The target is a phage repressor protein from Comamonadaceae, a serine peptidase of family S24.

Target sequence: MSIHTLIREKRRLLGLSVQQFADAAGVSRGAVQQWEKPDGTAPKRANQPKVAELLGISVAELVSGDSRMSPGLGIDVRAEIPLISEVHAGNYTAIDNFQPRSGFEMVPVTVPVKRQTFALRVHGDSMVGITGDSFPEGSILVVEPELTAEPGDYVIVLNSKNQTTFKQLVKDGADYYLKPLNTRYPVKPLGSAEIIGVVREFSKRFR

Starting binder: SDDPKIQKFALRKFIEFIQLAHKLRKEGYSEEEHVEIMIKSYKEMKKSKEYQKLPEEQKEFFKKLIKKLIEEYRKNQ

Backbone model:
């Protein structure tokens, strides 16, 4: 849910007009209209605590919302997501595998960033395809957990051993399968595995 | 437990805390405000039913994660 939709829906649930909300927040009606537009501006830092209070939400909830900051530029140059390892994606009991010295590596993206959007690096060759899409070793995947996976999507899946795997979701009749793009690897049923996100974007850095 | 749905919750919360800390820095929140916001968000996670189902090792992981995110914020002020 975007910050703009969040503000509009919460204001309406409280029964406040745009003008009433603007008065309570100490801003112009136009500022609130911009906050509620899909391509408008987000509340600035100075206004965020009061807006959160008025909406009955935390500052964390307000700040974590999706943002459309610069529609005229075509790219949100401030959109970044954390790059995590497959070990961290599948196993949070091993604190020794989590040692950020100065924070987490952040990578830029061109898709909308949500509060749970993250990046993974591809390991192995199971998603190297001969024709069509191919995801070679070292590719950076942008993963969106809030999307519902559909047949044909590329997905990150958590199996019963808490291991992550990257495959294409396919459907045959009523059954779902995980298909590697590399035909040297077997197609497996989805079974009890949990789809944790849909791949939205990938990139590969050349020197 | 090792339930994939519970582990999915853990992954989502892990990412959410990292994203929150990053956004608070970009918005220019002070160290004190960052600490307050991060701790409040952590306490709200602890109230959830999904959190209660986490293995104790993962609950301890989140406690250490919040402490590390606060420490990193202080170092980069």
């Amino acid at each position: 849910m975007s910050i703009h939709t969040l503000i509009r829906e919460k204001r309406r649930l409280l029964g406040l007009s745009v003008q009433q909300f603007a008065d309570a927040a100490g801003v112009s009606r136009g500022a609130v209209q911009q906050w509620e537009k899909p391509d408008g501006t987000a509340p600035k830092r100075a206004n965020q605590p009061k807006v959160a209070e008025l909406l009955g939400i935390s500052v964390a909830e307000l700040v974590s919302g999706d943002s459309r900051m610069s529609p005229g530029l075509g790219i949100d140059v401030r959109a970044e997501i954390p790059l995590i390892s497959e070990v961290h994606a599948g196993n949070y009991t091993a604190i020794d595998n989590f040692q950020p010295r100065s924070g987490f590596e952040m990578v830029p993206v061109t898709v909308p960033v949500k509060r749970q959007t993250f990046a993974l690096r591809v390991h192995g060759d199971s998603m190297v395809g001969i024709t069509g899409d191919s995801f070679p070793e070292g590719s950076i995947l942008v993963v969106e957990p809030e999307l519902t996976a559909e047949p044909g999507d590329y997905v990150i899946v958590l199996n019963s051993k808490n291991q992550t795997t990257f495959k294409q979701l396919v459907k045959d009749g009523a059954d779902y399968y995980l298909k590697p793009l590399n035909t040297r690897y077997p197609v497996k049923p989805l079974g009890s595995a949990e789809i944790i996100g849909v791949v939205r974007e990938f990139s590969k850095r050349f020197r | 437990s090792d339930d994939p749905k519970i582990q999915k919750f853990a992954l989502r919360k892990f990412i959410e805390f990292i994203q929150l800390a990053h956004k608070l820095r970009k918005e220019g929140y002070s160290e004190e405000e960052h600490v307050e916001i991060m701790i409040k968000s952590y306490k709200e996670m602890k109230k959830s039913k999904e959190y209660q189902k986490l293995p104790e090792e993962q609950k301890e992981f989140f406690k250490k994660l919040i402490k590390k995110l606060i420490e990193e914020y202080r170092k980069n002020q």

Every structure and binding outcome here is a computed prediction, and none has been measured.

## Mutant 1: I15L, E16Y

In the starting binder, the first baseline, Ile15 on helix 1 rests against the target's Ile84, Gln116 and Phe118, while Glu16 forms a salt bridge with target Arg115. The thing to know about this pair is that it weakens the predicted interaction. No reliable pose emerges. Tyrosine gives up the charge pairing and leucine reshapes a hydrophobic contact, so either could be responsible.

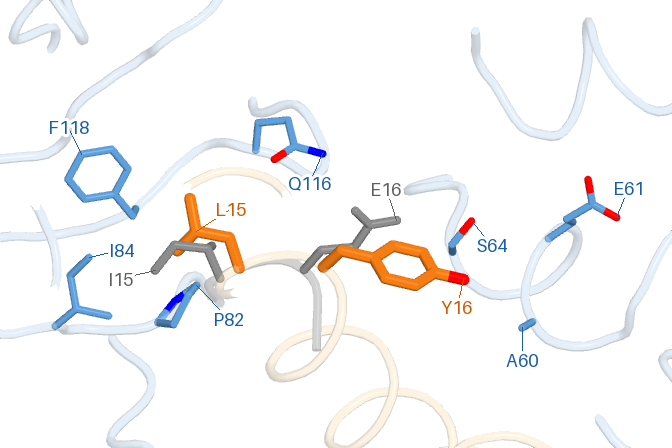
I15L and E16Y near target Pro82, Ile84, Gln116 and Phe118, with old side chains gray, new ones orange and target residues blue. The close-ups each come from a single predicted structure, whose polar contacts are dashed; the text follows the consensus of the predictions, so the two can differ.

## Mutant 2: D2E, E72A

Binder Asp2 grazes target Ser160 and Asn162. Glu72, on helix 4, meets target Ser102 and hydrogen-bonds to the Gly103 backbone. The mutant's predicted engagement likely remains steady. Glu2 stays peripheral, and Ala72 touches target Phe98 in a shifted pose, suggesting that the Gly103 bond is dispensable.

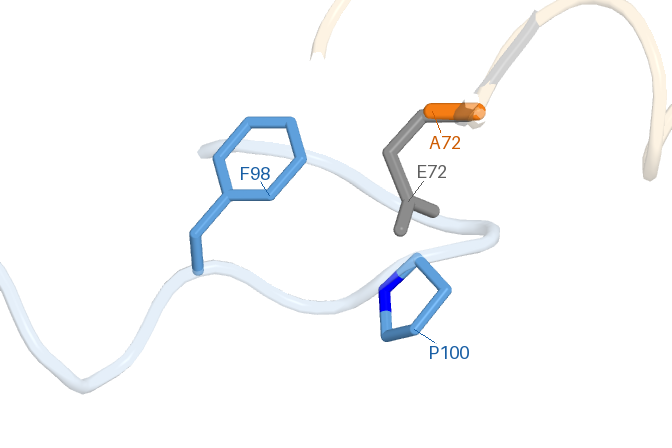
E72A beside target Phe98 and Pro100, with the baseline binder overlaid on the new pose.

## Mutant 3: K8Y, F61R, L65I

Binder Lys8 forms a salt bridge with target Glu194, bonds to the Ile195 backbone and lies against Ile196. The binder's Phe61 and Leu65 both touch target Phe98, and Phe61 also reaches Ile95. When introduced together, these mutations impair predicted binding. The pose moves: Tyr8 bonds to the backbone of target Pro145 and Ile196, Arg61 bonds to that of Phe98, and Ile65 meets Pro100. These bonds may not repay the lost salt bridge and aromatic packing.

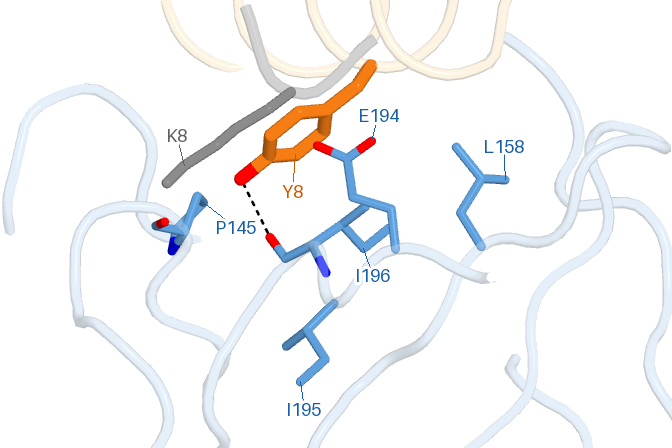
K8Y among target Pro145, Leu158, Glu194, Ile195 and Ile196.

## Mutant 4: K8Y, Q58Y

The lysine that pairs with target Glu194 is replaced again, now alongside binder Gln58, which only skims target Tyr92 and Thr93. This mutant looks like a worse binder than the baseline in the model. Tyr58 settles against Tyr92, and Tyr8 still touches Glu194 and Ile196, but without the salt bridge or the Ile195 bond. Losing lysine's charged tip is a plausible cost shared with mutant 3.

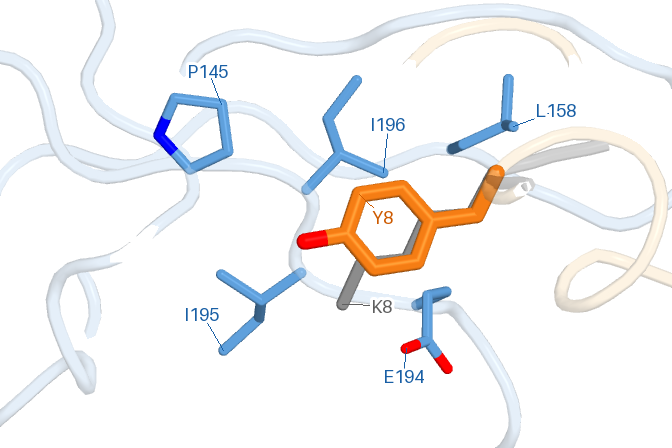
K8Y with target Glu194, Ile195, Ile196 and nearby Pro145 and Leu158.

## Mutant 5: K8Y, I18E, S41A

Besides Lys8, this changes binder Ile18, which sits against target Pro82 and Phe104, and Ser41, which brushes target Ala60. Against the baseline, predicted binding shows a large advantage to the baseline. The mutant has no trustworthy pose. Pressing a carboxylate against two nonpolar rings probably adds to any cost of K8Y.

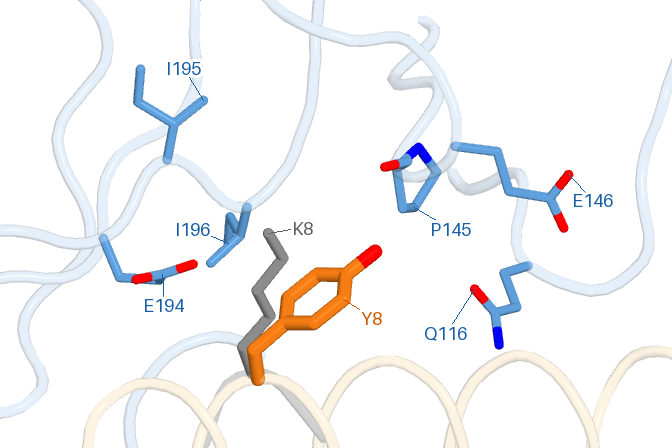
K8Y near target Glu194, Ile195 and Ile196, with the mutant overlaid on the baseline pose.

## Mutant 6: L20R, K26L, E72K

Binder Leu20 touches target Ala60, Lys26 bonds to the backbone of target Arg78, and Glu72 contacts target Ser102 and Gly103. Should these mutations be adopted, the target is expected to be held far more weakly. With no dependable pose, the cause is unclear. Leucine cannot make Lys26's side-chain bond, and the other two mutations add positive charge near an arginine-bearing surface.

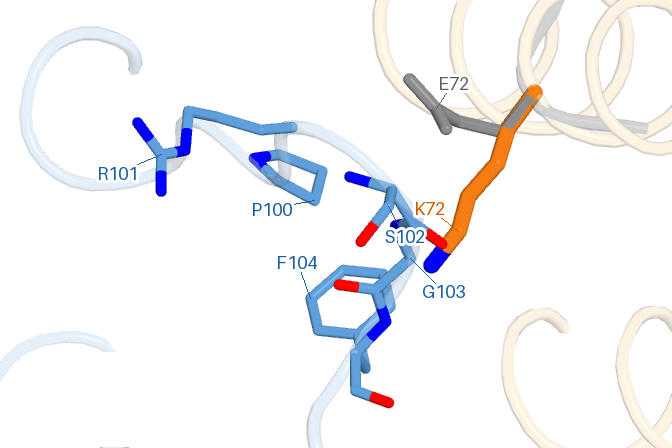
E72K beside target Pro100 through Phe104, with the mutant overlaid on the baseline pose.

## Mutant 7: K5R, I15L, E27K

Binder Lys5 lies against target Glu194, Ile15 against target Ile84, Gln116 and Phe118, and Glu27 bonds to target Gln48. The main point about this trio is that it greatly weakens the predicted interaction. Both mutants carrying I15L lack a convincing pose, hinting that isoleucine's branching suits this site, though the mutation is never tested alone.

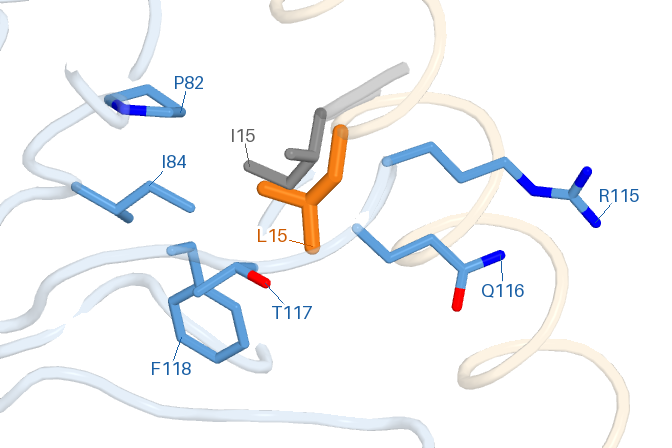
I15L among target Pro82, Ile84, Arg115, Gln116, Thr117 and Phe118.

## Mutant 8: K26Q, I37V

Binder Lys26 lies along target Arg78 and bonds to its backbone, while Ile37 on helix 2 contacts target Val59 and Ala60. The mutant's modelled engagement likely fades. Gln26 makes only glancing contact, and Val37 meets target Pro38 instead. Glutamine may be too short to keep the bond, although the altered helix 2 packing could also matter.

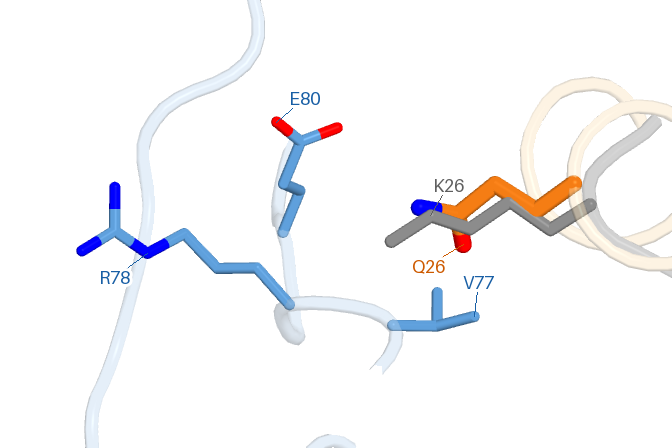
K26Q near target Val77, Arg78 and Glu80, with the baseline binder overlaid on the new pose.

## Mutant 9: Q7M, Q19N

Binder Gln7 touches target Asn162. Gln19 rests on target Pro82 and Arg115 and bonds to the backbone of Lys114 and Thr117. Introduced into this binder, the pair improves predicted binding and becomes the baseline. Asn19 keeps its packing and now bonds to the backbone of Arg115 and Thr117, while Met7 only brushes target Leu158 and Asn162. In the shifted pose, helix 4 gains contacts with target Pro100 and Arg101. The shorter amide may seat helix 1 better, but Met7 could contribute too.

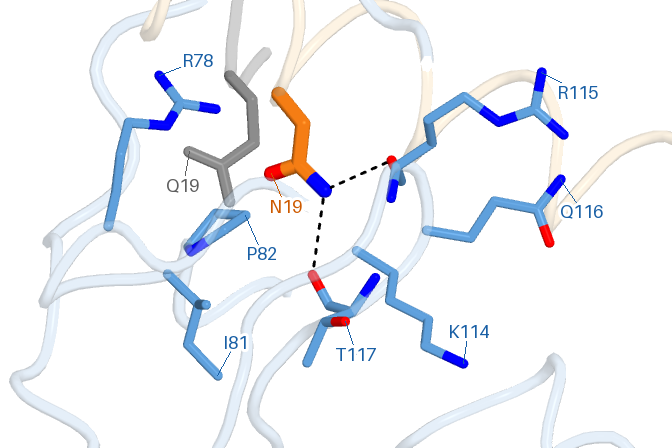
Q19N near target Pro82, Lys114, Arg115 and Thr117.

## Mutant 10: I15P, K23R

Binder Ile15 still sits against target Ile84, Gln116 and Phe118, whereas Lys23 now has no consistent partner. In the prediction, this mutant looks like a much worse binder than the baseline. No credible pose forms. Proline is the likely cause, since it interrupts a helix's backbone hydrogen bonds and here also removes a central hydrophobic side chain.

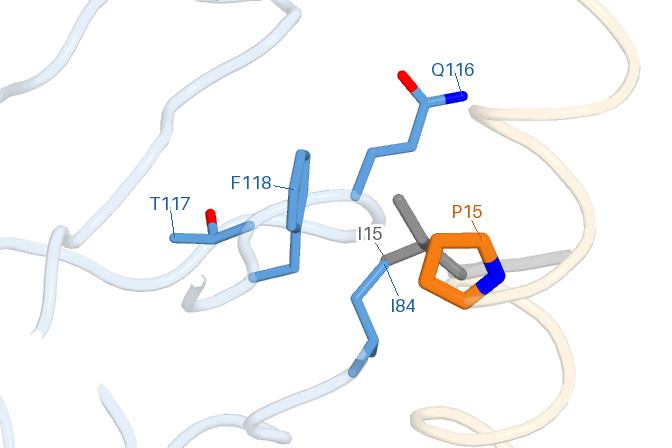
I15P near target Ile84, Gln116, Thr117 and Phe118, with the mutant overlaid on the baseline pose.

## Mutant 11: P4Y, F61A

Binder Pro4 touches target Asn159, Ser160 and Glu194, and Phe61 covers target Phe98, Gln99 and Pro100. Comparing predicted binding, the advantage goes to the baseline by a wide margin. Tyr4 adds backbone bonds to target Ser160 and Ser192, but Ala61 hardly reaches the target, and binder Leu11 loses Phe98 as the pose shifts. Lost hydrophobic packing, or displacement by the bulky tyrosine, may outweigh the new bonds.

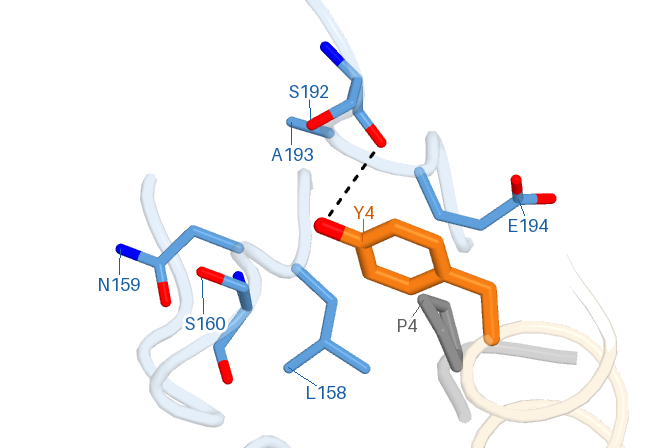
P4Y near target Asn159, Ser160, Ser192 and Glu194, with the baseline binder overlaid on the new pose.

## Mutant 12: R12L, F14M, K23R

Binder Arg12 lies against target Gln116 and Pro145, bonding to the latter's backbone. Phe14 touches target Phe98 and Phe104, and Lys23 has no regular contact. With these mutations adopted, the target is predicted to be held far more tightly, and all three enter the baseline. Leu12 keeps both neighbours without the bond, Met14 retains Phe98, and Arg23 stays unengaged as the pose adjusts. Leucine may fit without the cost of burying a charge, and flexible methionine may ease packing, but neither is isolated.

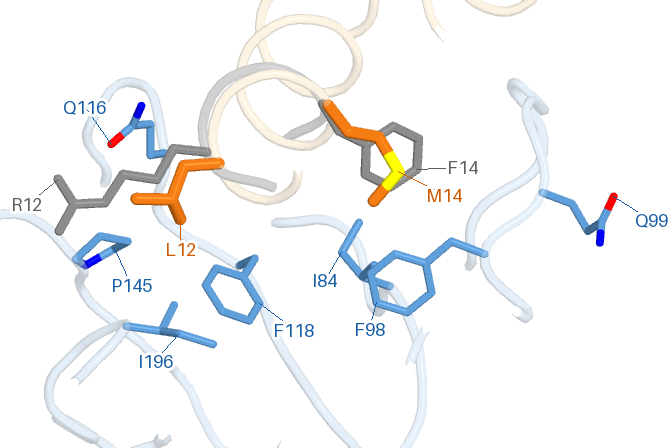
R12L and F14M near target Ile84, Phe98, Gln116, Phe118 and Pro145.

## Mutant 13: R23H, L69K

Neither binder Arg23 nor Leu69 has a lasting target contact in this baseline. What to know about this pair is that it leaves the predicted interaction essentially alone. The pose moves, but neither replacement finds a partner, which probably explains the tolerance. The baseline stays.

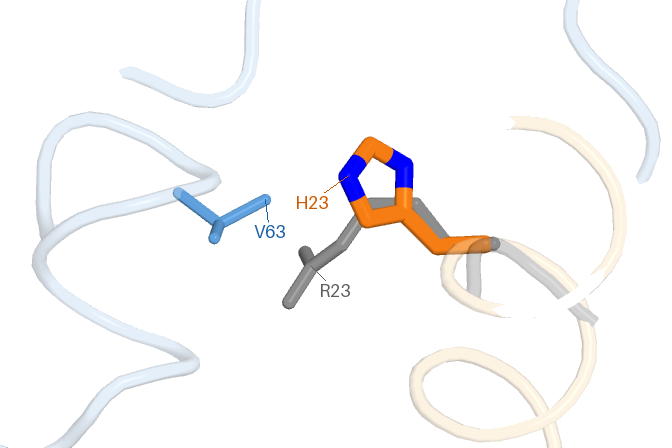
R23H near target Val63, with the baseline binder overlaid on the new pose.

## Mutant 14: L12R, E16T

Binder Leu12 sits against target Gln116 and Pro145, while Glu16 pairs with target Arg115 and bonds to Gln116. The mutant's predicted engagement likely fades sharply. Arg12 recovers its Pro145 backbone bond, but Thr16 scarcely reaches either partner, and binder Leu11 slips off target Ile196. The result fits a preference for leucine at 12, for an acid at 16, or both.

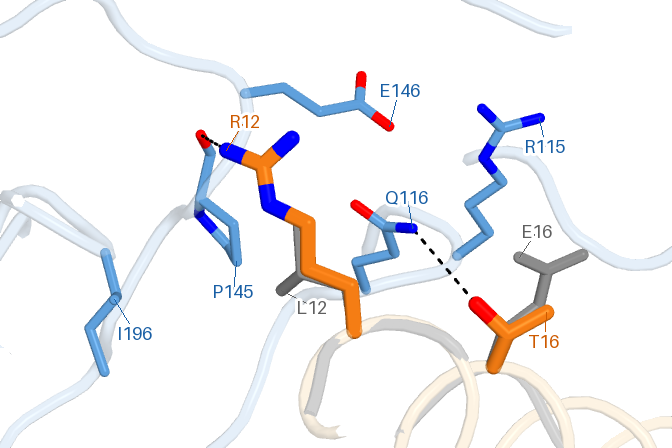
L12R and E16T near target Arg115, Gln116 and Pro145, with the baseline binder overlaid on the new pose.

## Mutant 15: P4W, L12Y, K68R

Binder Pro4 meets target Asn159, Ser160 and Glu194, Leu12 meets target Gln116 and Pro145, and Lys68 meets target Pro100 and Arg101. Once introduced, these mutations severely impair predicted binding. Trp4 adds target Leu158, Tyr12 bonds to the target's Ile196 backbone, and Arg68 keeps the same neighbours. However, binder Lys8 loses its Ile195 bond and Leu11 loses Ile196, suggesting that the large rings push helix 1 out of place.

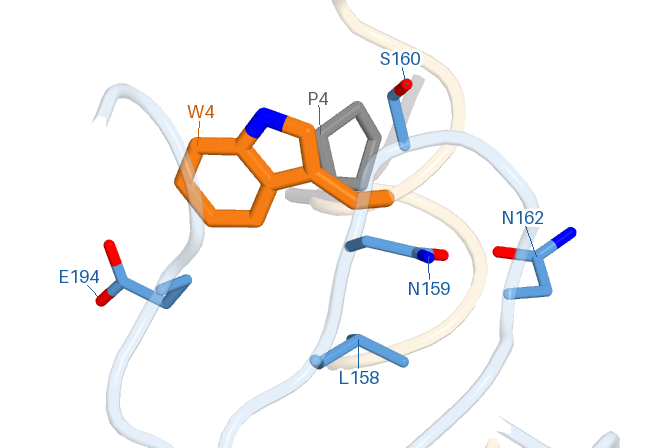
P4W near target Leu158, Asn159, Ser160 and Glu194, with the baseline binder overlaid on the new pose.

## Mutant 16: D2I, D3S

In the binder's N-terminal loop, Asp2 grazes target Ser160 and Asp3 has no stable contact. The mutant looks like a better binder in the model and becomes the baseline. Ile2 bonds through its backbone to target Asn162, which Ser3 brushes. Binder Met7 gains target Leu158, Phe61 regains Phe98, and Lys26 regains its Arg78 bond. Removing two negative charges may help the terminus settle, which would fit the unchanged outcome when mutant 2 keeps an acid there.

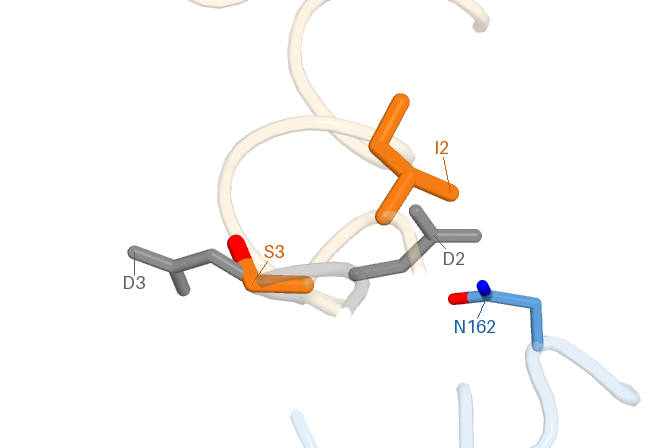
D2I and D3S beside target Asn162, with the baseline binder overlaid on the new pose.

## Mutant 17: K43E, E72N

Binder Lys43, on helix 2, has no persistent target contact, and Glu72 touches target Ser102. Set against the baseline, predicted binding is a tie. Glu43 stays off the target, while Asn72 meets target Phe98 in a shifted pose, as alanine does in mutant 2. Position 72 seems not to need its acid, and the baseline stays.

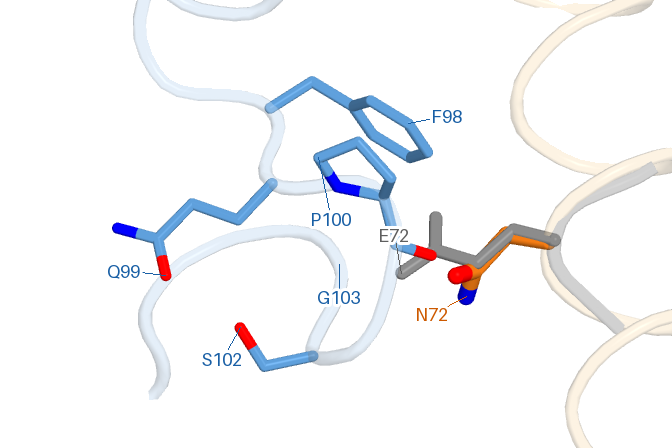
E72N near target Phe98, Gln99, Pro100, Ser102 and Gly103.

## What this target wants

The best design is mutant 16, carrying D2I, D3S, Q7M, R12L, F14M, Q19N and K23R. It is predicted to bind far better than the start, with a confidently modelled interface.

Final binder: SISPKIMKFALLKMIEFINLAHRLRKEGYSEEEHVEIMIKSYKEMKKSKEYQKLPEEQKEFFKKLIKKLIEEYRKNQ

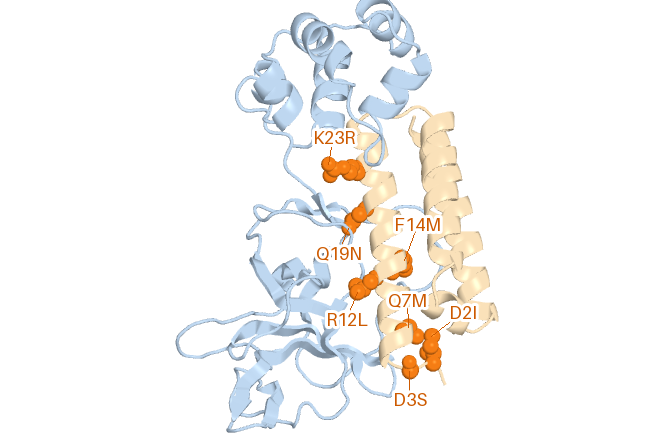
The final complex, with the target pale blue, the binder pale orange and side chains that differ from the start as orange spheres.

The predictions favor a nonpolar face on binder helix 1, made of Met7, Leu11, Leu12, Met14, Ile15 and Ile18. It covers the target's Pro82, Ile84, Ile95, Phe98, Phe104, Phe118, Pro145, Leu158 and Ile196. On helix 4, binder Phe61 adds aromatic packing against target Phe98 through Pro100.

Around that face, they favor precisely placed polar groups on the binder: Lys8 for target Glu194 and the Ile195 backbone, Glu16 for Arg115, Asn19 for the Arg115 and Thr117 backbone, and Lys26 for the Arg78 backbone. Binder His22 also bonds to target Glu80 but is untested. Uncharged residues are favored at binder positions 2 and 3, while 23, 43, 69 and 72 tolerate some substitutions.

The predictions disfavor large aromatics at binder positions 4, 8 and 12, leucine or proline at 15, an acid at 18, and replacing Glu16, Lys26 or Phe61. Every mutant combines mutations, so these single-position preferences remain inferences. Several weaker mutants gain hydrogen bonds, so in these models an extra bond appears to count for less than preserving the hydrophobic fit and both salt bridges.